# Reshaping a nanobody against an AMMECR1 protein

The target was an AMMECR1 domain-containing protein from Atribacteria bacterium.

Target sequence: MKAKEESAYVRLARETVENYIKHGKIITPPLGLPEEMTNQKAGAFVSIKKFGNLRGCIGTFMPTQENIAQEIIKNAISAAVDDPRFSPVTVSELGDLIIFSSLF

Starting nanobody, numbered sequentially along the chain: QVQLQESGGGLVQAGGSLRLSCAASGRISSNYLMGWFRQAPGKEREFVAAIDWSDGTMKYVDSVKGRFTISRDNSKNTVYLEMNSLKPEDTAVYYCGARETTRRGGIYYLIDEYWGQGTQVTVSS

Structure prediction before any mutation:
């Protein structure tokens, strides 16, 4: 399986976590996202795993943000640093994470 | 452990209908989200429809709204997907999924997730 088919959802979630953990920056939706991500609302899940084990996973079922991109950005940060079951993700962990995101 | 078994897939012409069923082993409690995902060859698994077991709230991806209906039968621990006006782009393996969650203020924390083996839906033009 070629890796080039990583979804825009997964790519946004990863970029969000990396920027927040490395730089303390909450990104805005980058240019070039599929139109649905900026034109539609939906709940979304972001899950983070490390070596096959759950590291954080936050989701919303109904939309809470202006659009899908902003929903993913918020939930990605929460999964990384605001899941009460886990300590915040650290910079040294970033290379070991597998991040997934979907509308549910 | 929850085990999920899908059924009802098949081959159908464009414009046709199918009804998928997903039976869950054991009792599905109110803290579950259950639904359908699909995966076409060479693509990632994508969300189709889901239902929140606590209150019956339903959610659909835009491409299926008005054509697909998710429903449940609590007495049988079963979720259904009624698919109408099928299009060739609906062709995929359809997976039933269940997510056990804990919840606070509209925020869902995933406890565990379960997936069925999938059922093939093929829509010919």
């Amino acid at each position: 399986m070629k890796a080039k088919e990583e979804s825009a959802y997964v790519r946004l979630a990863r970029e969000t976590v990396e920027n927040y953990i490395k730089h303390g920056k909450i990104i805005t939706p980058p240019l070039g996202l599929p139109e649905e991500m900026t034109n539609q609302k939906a709940g979304a899940f972001v899950s983070i795993k490390k070596f096959g084990n759950l590291r954080g996973c936050i989701g919303t079922f109904m939309p809470t943000q202006e659009n899908i991109a902003q929903e993913i950005i918020k939930n990605a940060i929460s999964a990384a640093v605001d899941d009460p079951r886990f300590s915040p993700v650290t910079v040294s962990e970033l290379g070991d994470l597998i991040i997934f995101s979907s509308l549910f | 452990q929850v085990q999920l078994q899908e059924s009802g897939g098949g081959l159908v012409q464009a414009g046709g209908s199918l009804r998928l069923s997903c039976a869950a082993s054991g009792r599905i409690s109110s803290n579950y989200l259950m639904g359908w995902f699909r995966q076409a060859p060479g693509k990632e698994r994508e969300f189709v429809a889901a239902i929140d077991w606590s209150d019956g709230t339903m959610k659909y991806v835009d491409s299926v709204k008005g054509r697909f209906t998710i429903s449940r039968d609590n007495s049988k621990n079963t979720v259904y997907l009624e698919m109408n006006s099928l299009k060739p782009e609906d062709t995929a393996v359809y997976y039933c999924g269940a997510r056990e969650t804990t919840r606070r203020g509209g925020i869902y924390y995933l406890i565990d997730e379960y997936w069925g083996q999938g059922t093939q839906v093929t829509v010919s033009s």

All structures here, and every gain, loss or tie in binding, are computational estimates rather than measurements.

## CDR1 and the CDR3 loop

The first trial, L33Q, replaced a CDR1 leucine that nestled against the target's F45, F61 and F104. For binding, it was predicted to be detrimental. The variant could not be placed reliably on the target, perhaps because a polar amide is a poor partner for three phenylalanine rings. The starting design remained the parent sequence.

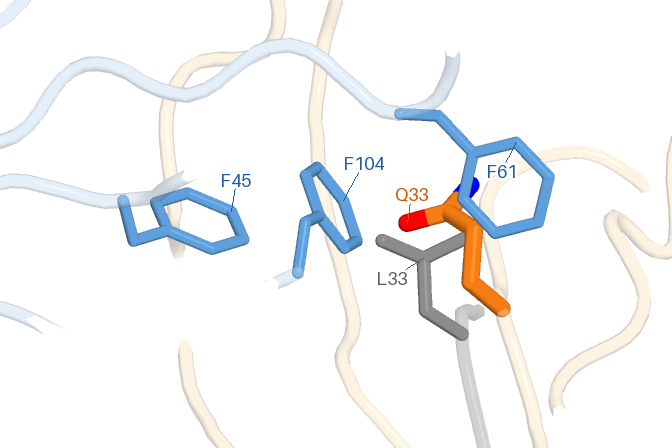
L33Q beside the target's F45, F61 and F104, with the old side chain gray, the new one orange and target residues blue. Throughout, dashed lines are the polar contacts of just the one model drawn; the text counts only contacts that most of the models share.

Y109Q changed a CDR3 tyrosine that rested against the target's I58 and P84. Its predicted affinity trailed that of the parent sequence, and its position on the target was uncertain. Glutamine probably could not replace the broad, flat surface that a ring offers to isoleucine and proline. Y109 stayed.

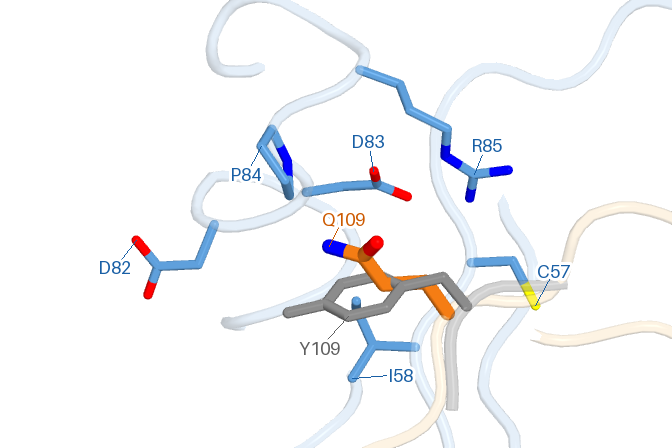
Y109Q near the target's I58, P84 and R85.

G106E added an acidic side chain where CDR3 only grazed the target's G59 and T60. This variant was predicted to bind about the same. The glutamate reached the target's T64, while elsewhere the binder's K59 and R99 rearranged their hydrogen bonds. The position seemed to have room to spare, but the substitution was not kept.

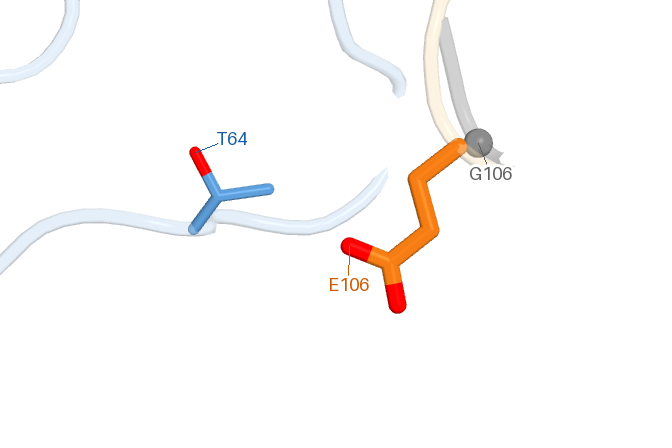
G106E with the target's T64.

## CDR2 and the aromatic contacts

K59F replaced a CDR2 lysine that lay against the target's F61 and hydrogen-bonded to the backbone of its G43, F61 and L103. The result was a large decline in predicted binding, with no dependable model of the complex. Lysine can lay its hydrocarbon stem on a ring while its amino tip donates hydrogen bonds to backbone carbonyls. Phenylalanine cannot do the second job, a likely reason for the loss. K59 stayed.

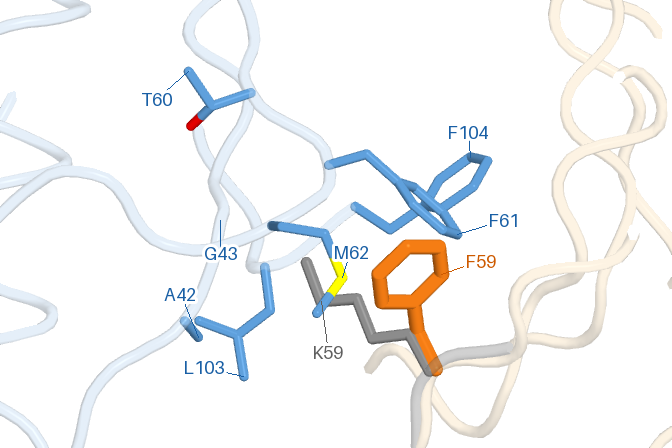
K59F, laid onto the earlier design's pose, near the target's G43, F61, L103 and F104.

L33F + Y109F enlarged the leucine facing the target's three phenylalanines and took the hydroxyl off the tyrosine beside its I58 and P84. The predicted call was reduced binding, and the pair was dropped. No trustworthy pose emerged. Crowding at binder position 33 or the missing hydroxyl could have been responsible.

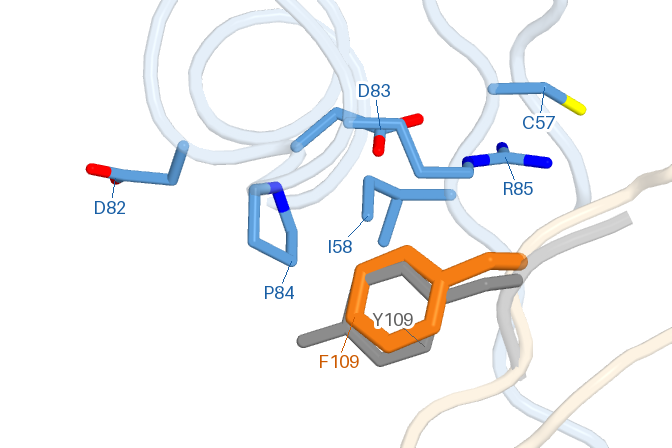
Y109F near the target's I58, D82, D83 and P84.

Y108S + Y109H changed neighboring CDR3 tyrosines. Y108 covered the target's F45, G59, T60 and F61 and shared a backbone hydrogen bond with G59, while Y109 met I58 and P84. The pair was predicted to be detrimental and was set aside. The binding arrangement was again unclear. Shrinking both side chains may have removed too much surface, though neither could be blamed individually.

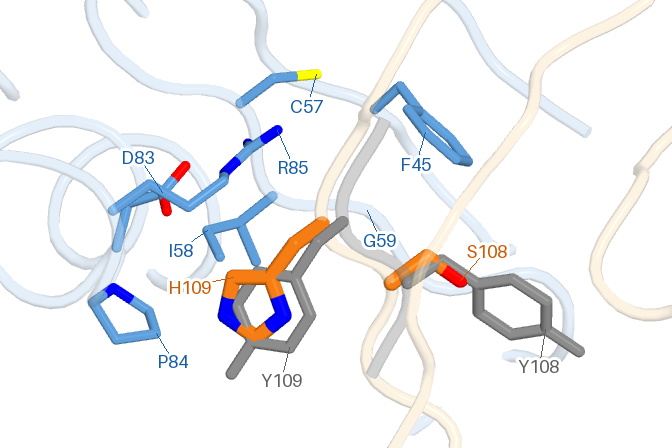
Y108S + Y109H near the target's F45, I58, G59 and P84.

## Along CDR3, from F104 to R85 of the target

D112S replaced a CDR3 aspartate that had no lasting contact with the target. Its predicted affinity exceeded that of the parent sequence. The serine made no lasting contact either, so the contacts did not explain the gain, although removing a charge might have affected the loop indirectly. This variant became the parent sequence.

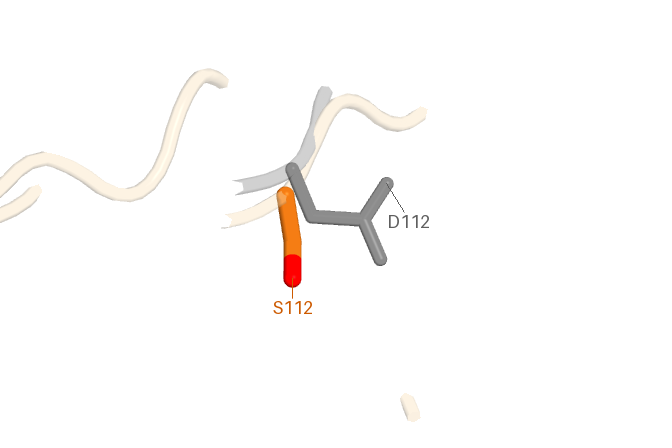
D112S, with no target residue close enough to be drawn.

R99W + G106S changed the arginine at the base of CDR3, which leaned on the target's F104 and hydrogen-bonded to its backbone, along with the glycine skimming G59 and T60. This variant was predicted to bind better, and both substitutions were carried forward. W99 lost the hydrogen bond but still lay against F104, while S106 made only light contacts. The binder's L110 reached the target's F45, and K59 traded its bonds to the target's G43 and L103 for one to the F104 backbone. An indole plausibly suited these aromatic surroundings, but the trial could not divide the credit.

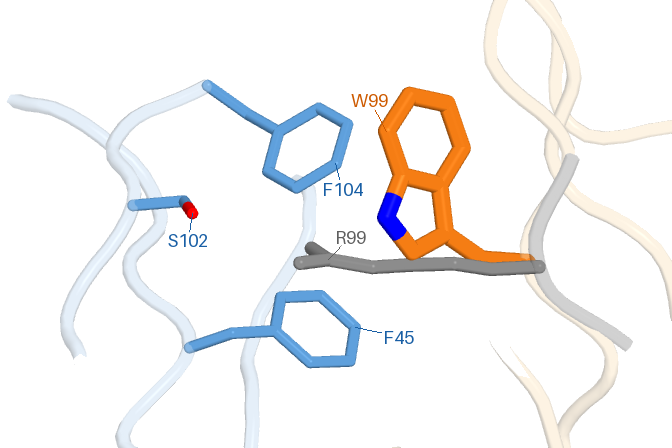
R99W beside the target's F45, S102 and F104.

S106N altered the new serine, which brushed the target's G59, T60, F61 and T64. It brought no real shift in predicted binding. Asparagine made similarly faint contacts, minus F61. As with glutamate earlier, the position appeared too peripheral for its side chain to matter much, and S106 stayed.

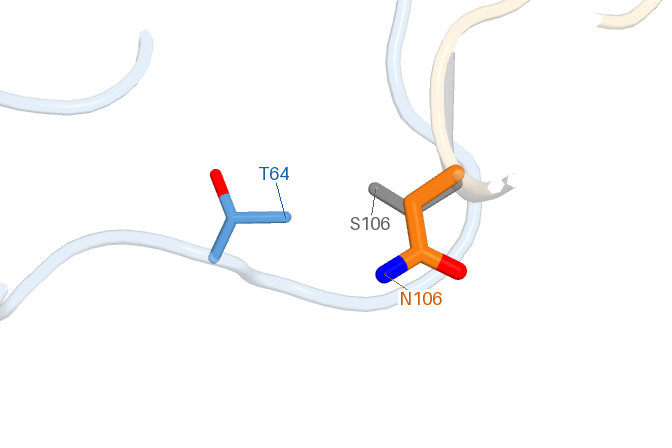
S106N with the target's T64.

I111L swapped a CDR3 isoleucine at the fringe of the target's R85 for its isomer. The prediction was reduced binding, so I111 stayed. Leucine touched R85 just as lightly, leaving the loss unexplained by contacts. Isoleucine's branch near the backbone may have helped shape the loop.

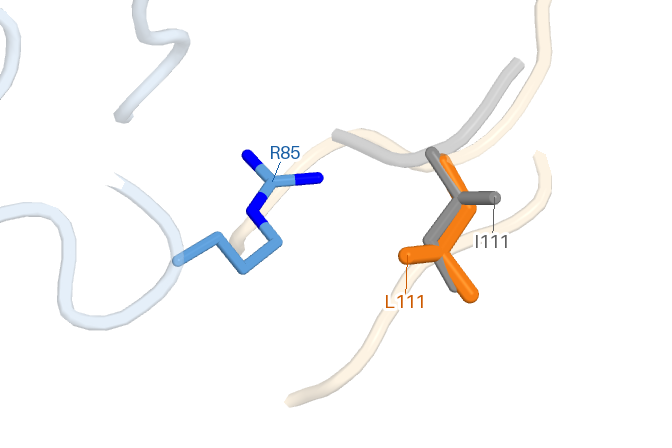
I111L beside the target's R85.

W99G removed the tryptophan ring that sat against the target's F104. For predicted binding, this was strongly detrimental. Glycine held no consistent contact with the target, and probably left a gap while loosening the base of the loop. W99 was retained.

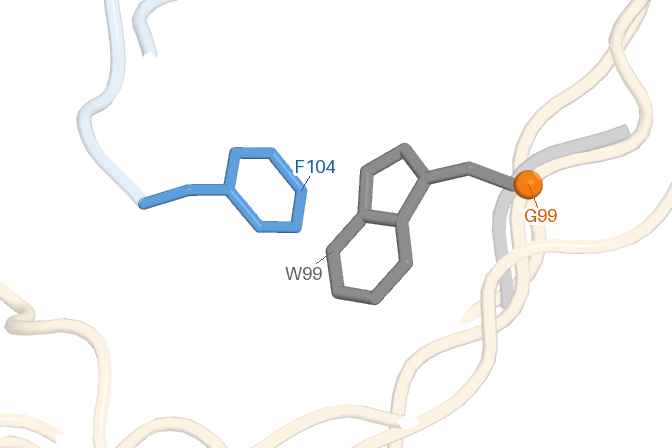
W99G beside the target's F104.

Y109R + I111M put long, flexible side chains in place of the tyrosine on the target's I58 and P84 and the isoleucine near its R85. The predicted affinity fell short of the parent sequence's, and neither was kept. R109 still met I58 and P84, and M111 made fuller contact with R85. Touching the same residues was apparently not enough, possibly because flexible chains cost more to hold in place.

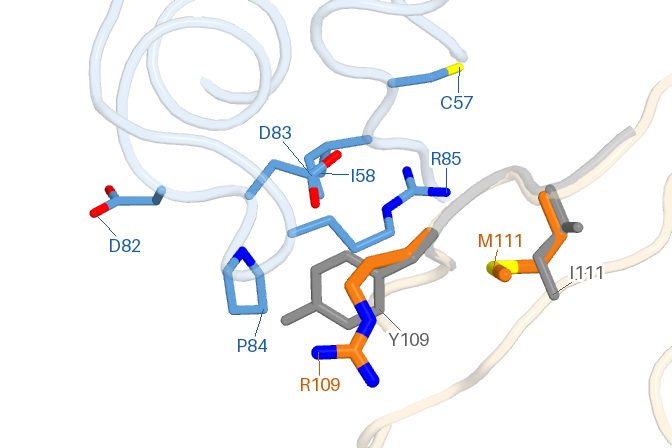
Y109R + I111M near the target's I58, P84 and R85.

## The target's G59 strand and neighboring rings

Y108T shrank the tyrosine that spanned the target's F45, G59, T60 and F61 and paired with the G59 backbone. This variant was predicted to bind better and became the parent sequence. T108 only skimmed the target, but the whole nanobody shifted, and its L110 took over the backbone bond to G59. The binder's W99 gained contact with the target's F45, I107 with T64, and framework residue F37 with S102, while the binder's L33, A50 and T57 each gave up some contact. Removing the ring may have let the loop settle into a better overall fit.

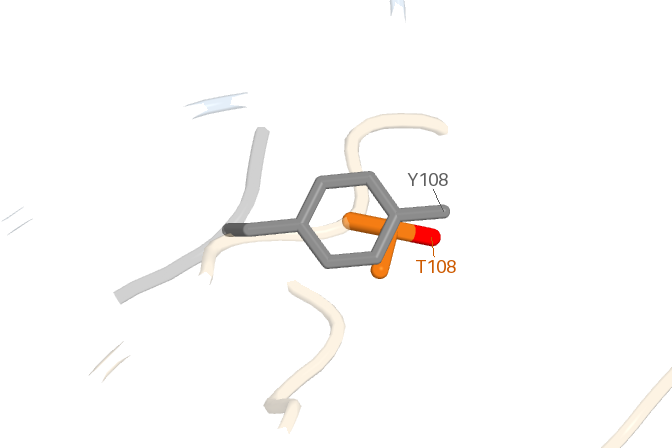
Y108T, with the old binder laid onto the new pose and no target residue close enough to be drawn.

T57Y + L110Q changed a CDR2 threonine at the edge of the target's F61 and the leucine now seated against its F45, G59, T60 and F104. Predicted binding declined sharply, and the pair was discarded. Y57 reached the target's M62, but the pose moved again. Q110 paired with the target's C57 backbone, T108 took the bond to G59, and the contacts recently gained by F37, W99 and I107 vanished. A polar residue at 110 may have unseated the loop, though T57Y could have contributed.

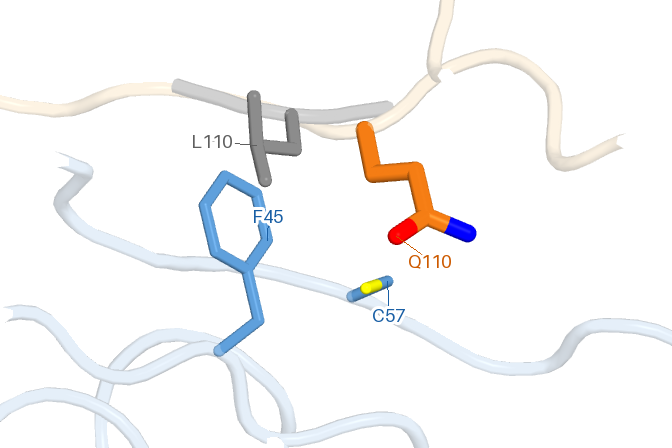
L110Q with the target's F45 and C57, the old binder laid onto the new pose.

W99R restored the original arginine where tryptophan now touched both F45 and F104 of the target. The predicted call was greatly reduced binding, with no well-defined pose. Arginine had been accommodated in the starting design, so the remodeled interface seemed to have come to depend on the larger ring. W99 stayed.

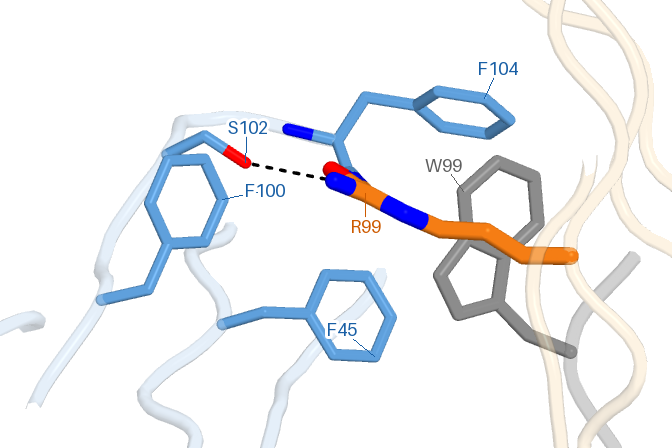
W99R near the target's F45, F100, S102 and F104.

L33V + T57V shortened the leucine touching the target's F61 and F104 and made the threonine near F61 nonpolar. For binding, the pair was predicted to be roughly neutral. V33 kept F61 but lost F104, and V57 brushed F61 and M62. The binder's K59 and L110 picked up the target's M62 and F61, respectively, which may have compensated. The parent sequence was unchanged.

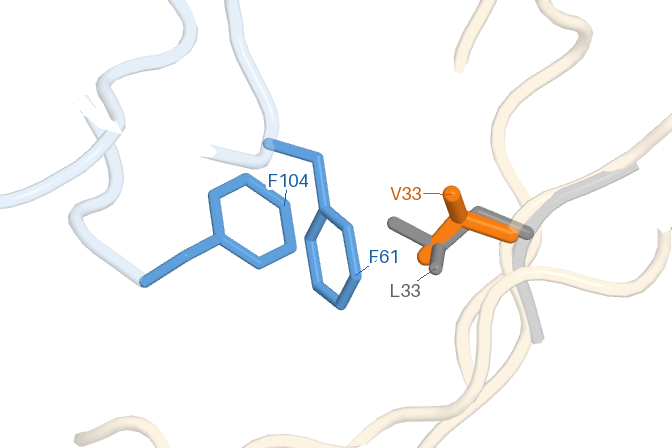
L33V beside the target's F61 and F104.

L110Y put an aromatic ring in place of the leucine against the target's F45, G59, T60 and F104. Its predicted affinity lagged far behind the parent sequence's, so L110 stayed. Tyrosine kept the backbone bond to G59 and met F61, but lost F45 and F104 as the pose shifted. The binder's R104 gained a salt bridge to the target's D82, while I111 lost its backbone bond to the target's R85. The ring was probably too bulky for the space leucine filled.

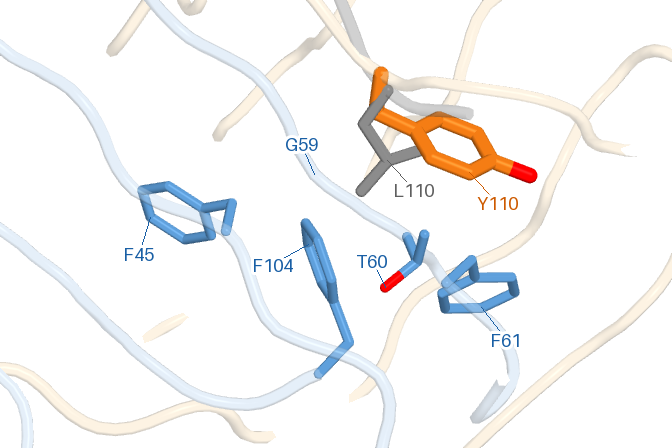
L110Y among the target's F45, G59, T60, F61 and F104.

I107T + I111L replaced two CDR3 isoleucines, one resting on the target's T64 and the other bonded through its backbone to R85. This variant was predicted to bind worse and was not kept. T107 made only glancing contacts, and L111 lost the R85 bond, although the binder's S112 formed one instead. The outcome echoed I111L alone, but looser contact at 107 may also have mattered.

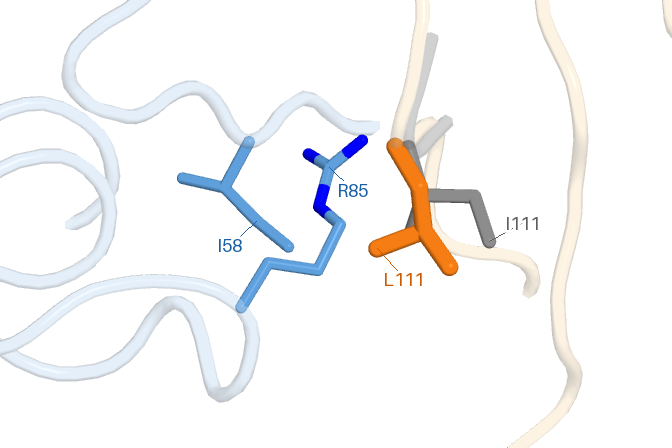
I111L near the target's I58 and R85.

## The assembled interface

The best design carried R99W + G106S + Y108T + D112S. It was predicted to bind far better than the starting nanobody, and its interface was modeled with confidence.

Final sequence: QVQLQESGGGLVQAGGSLRLSCAASGRISSNYLMGWFRQAPGKEREFVAAIDWSDGTMKYVDSVKGRFTISRDNSKNTVYLEMNSLKPEDTAVYYCGAWETTRRGSITYLISEYWGQGTQVTVSS

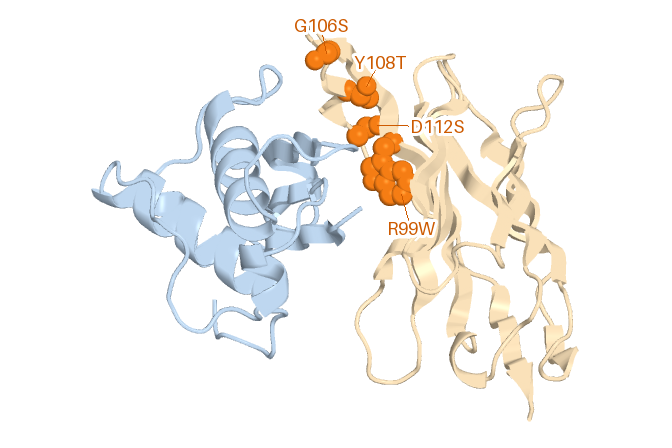
The final complex, with the target pale blue, the binder pale orange and side chains that differ from the start as orange spheres.

The predictions favor a binder that covers the target's F45, F61 and F104 with well-fitted hydrophobic side chains. That means tryptophan at binder position 99, leucine at 110 and an aliphatic residue at 33, supported by F37, F47 and A50. They also favor polar anchors: lysine at 59 reaching the target's backbone, and CDR3 backbone bonds from L110 to the target's G59 and from I111 to its R85.

Around that core, the predictions favor tyrosine at 109 against the target's I58, isoleucine at 111, a compact threonine at 108 and serine over aspartate at 112. Position 106 appears tolerant. They argue against glutamine at 33 or 109, phenylalanine at 59, tyrosine at 110, leucine at 111, and glycine or arginine at 99 in the remodeled loop. Overall, they favor a loop that seats well as a whole over one in which each residue touches as much as it can.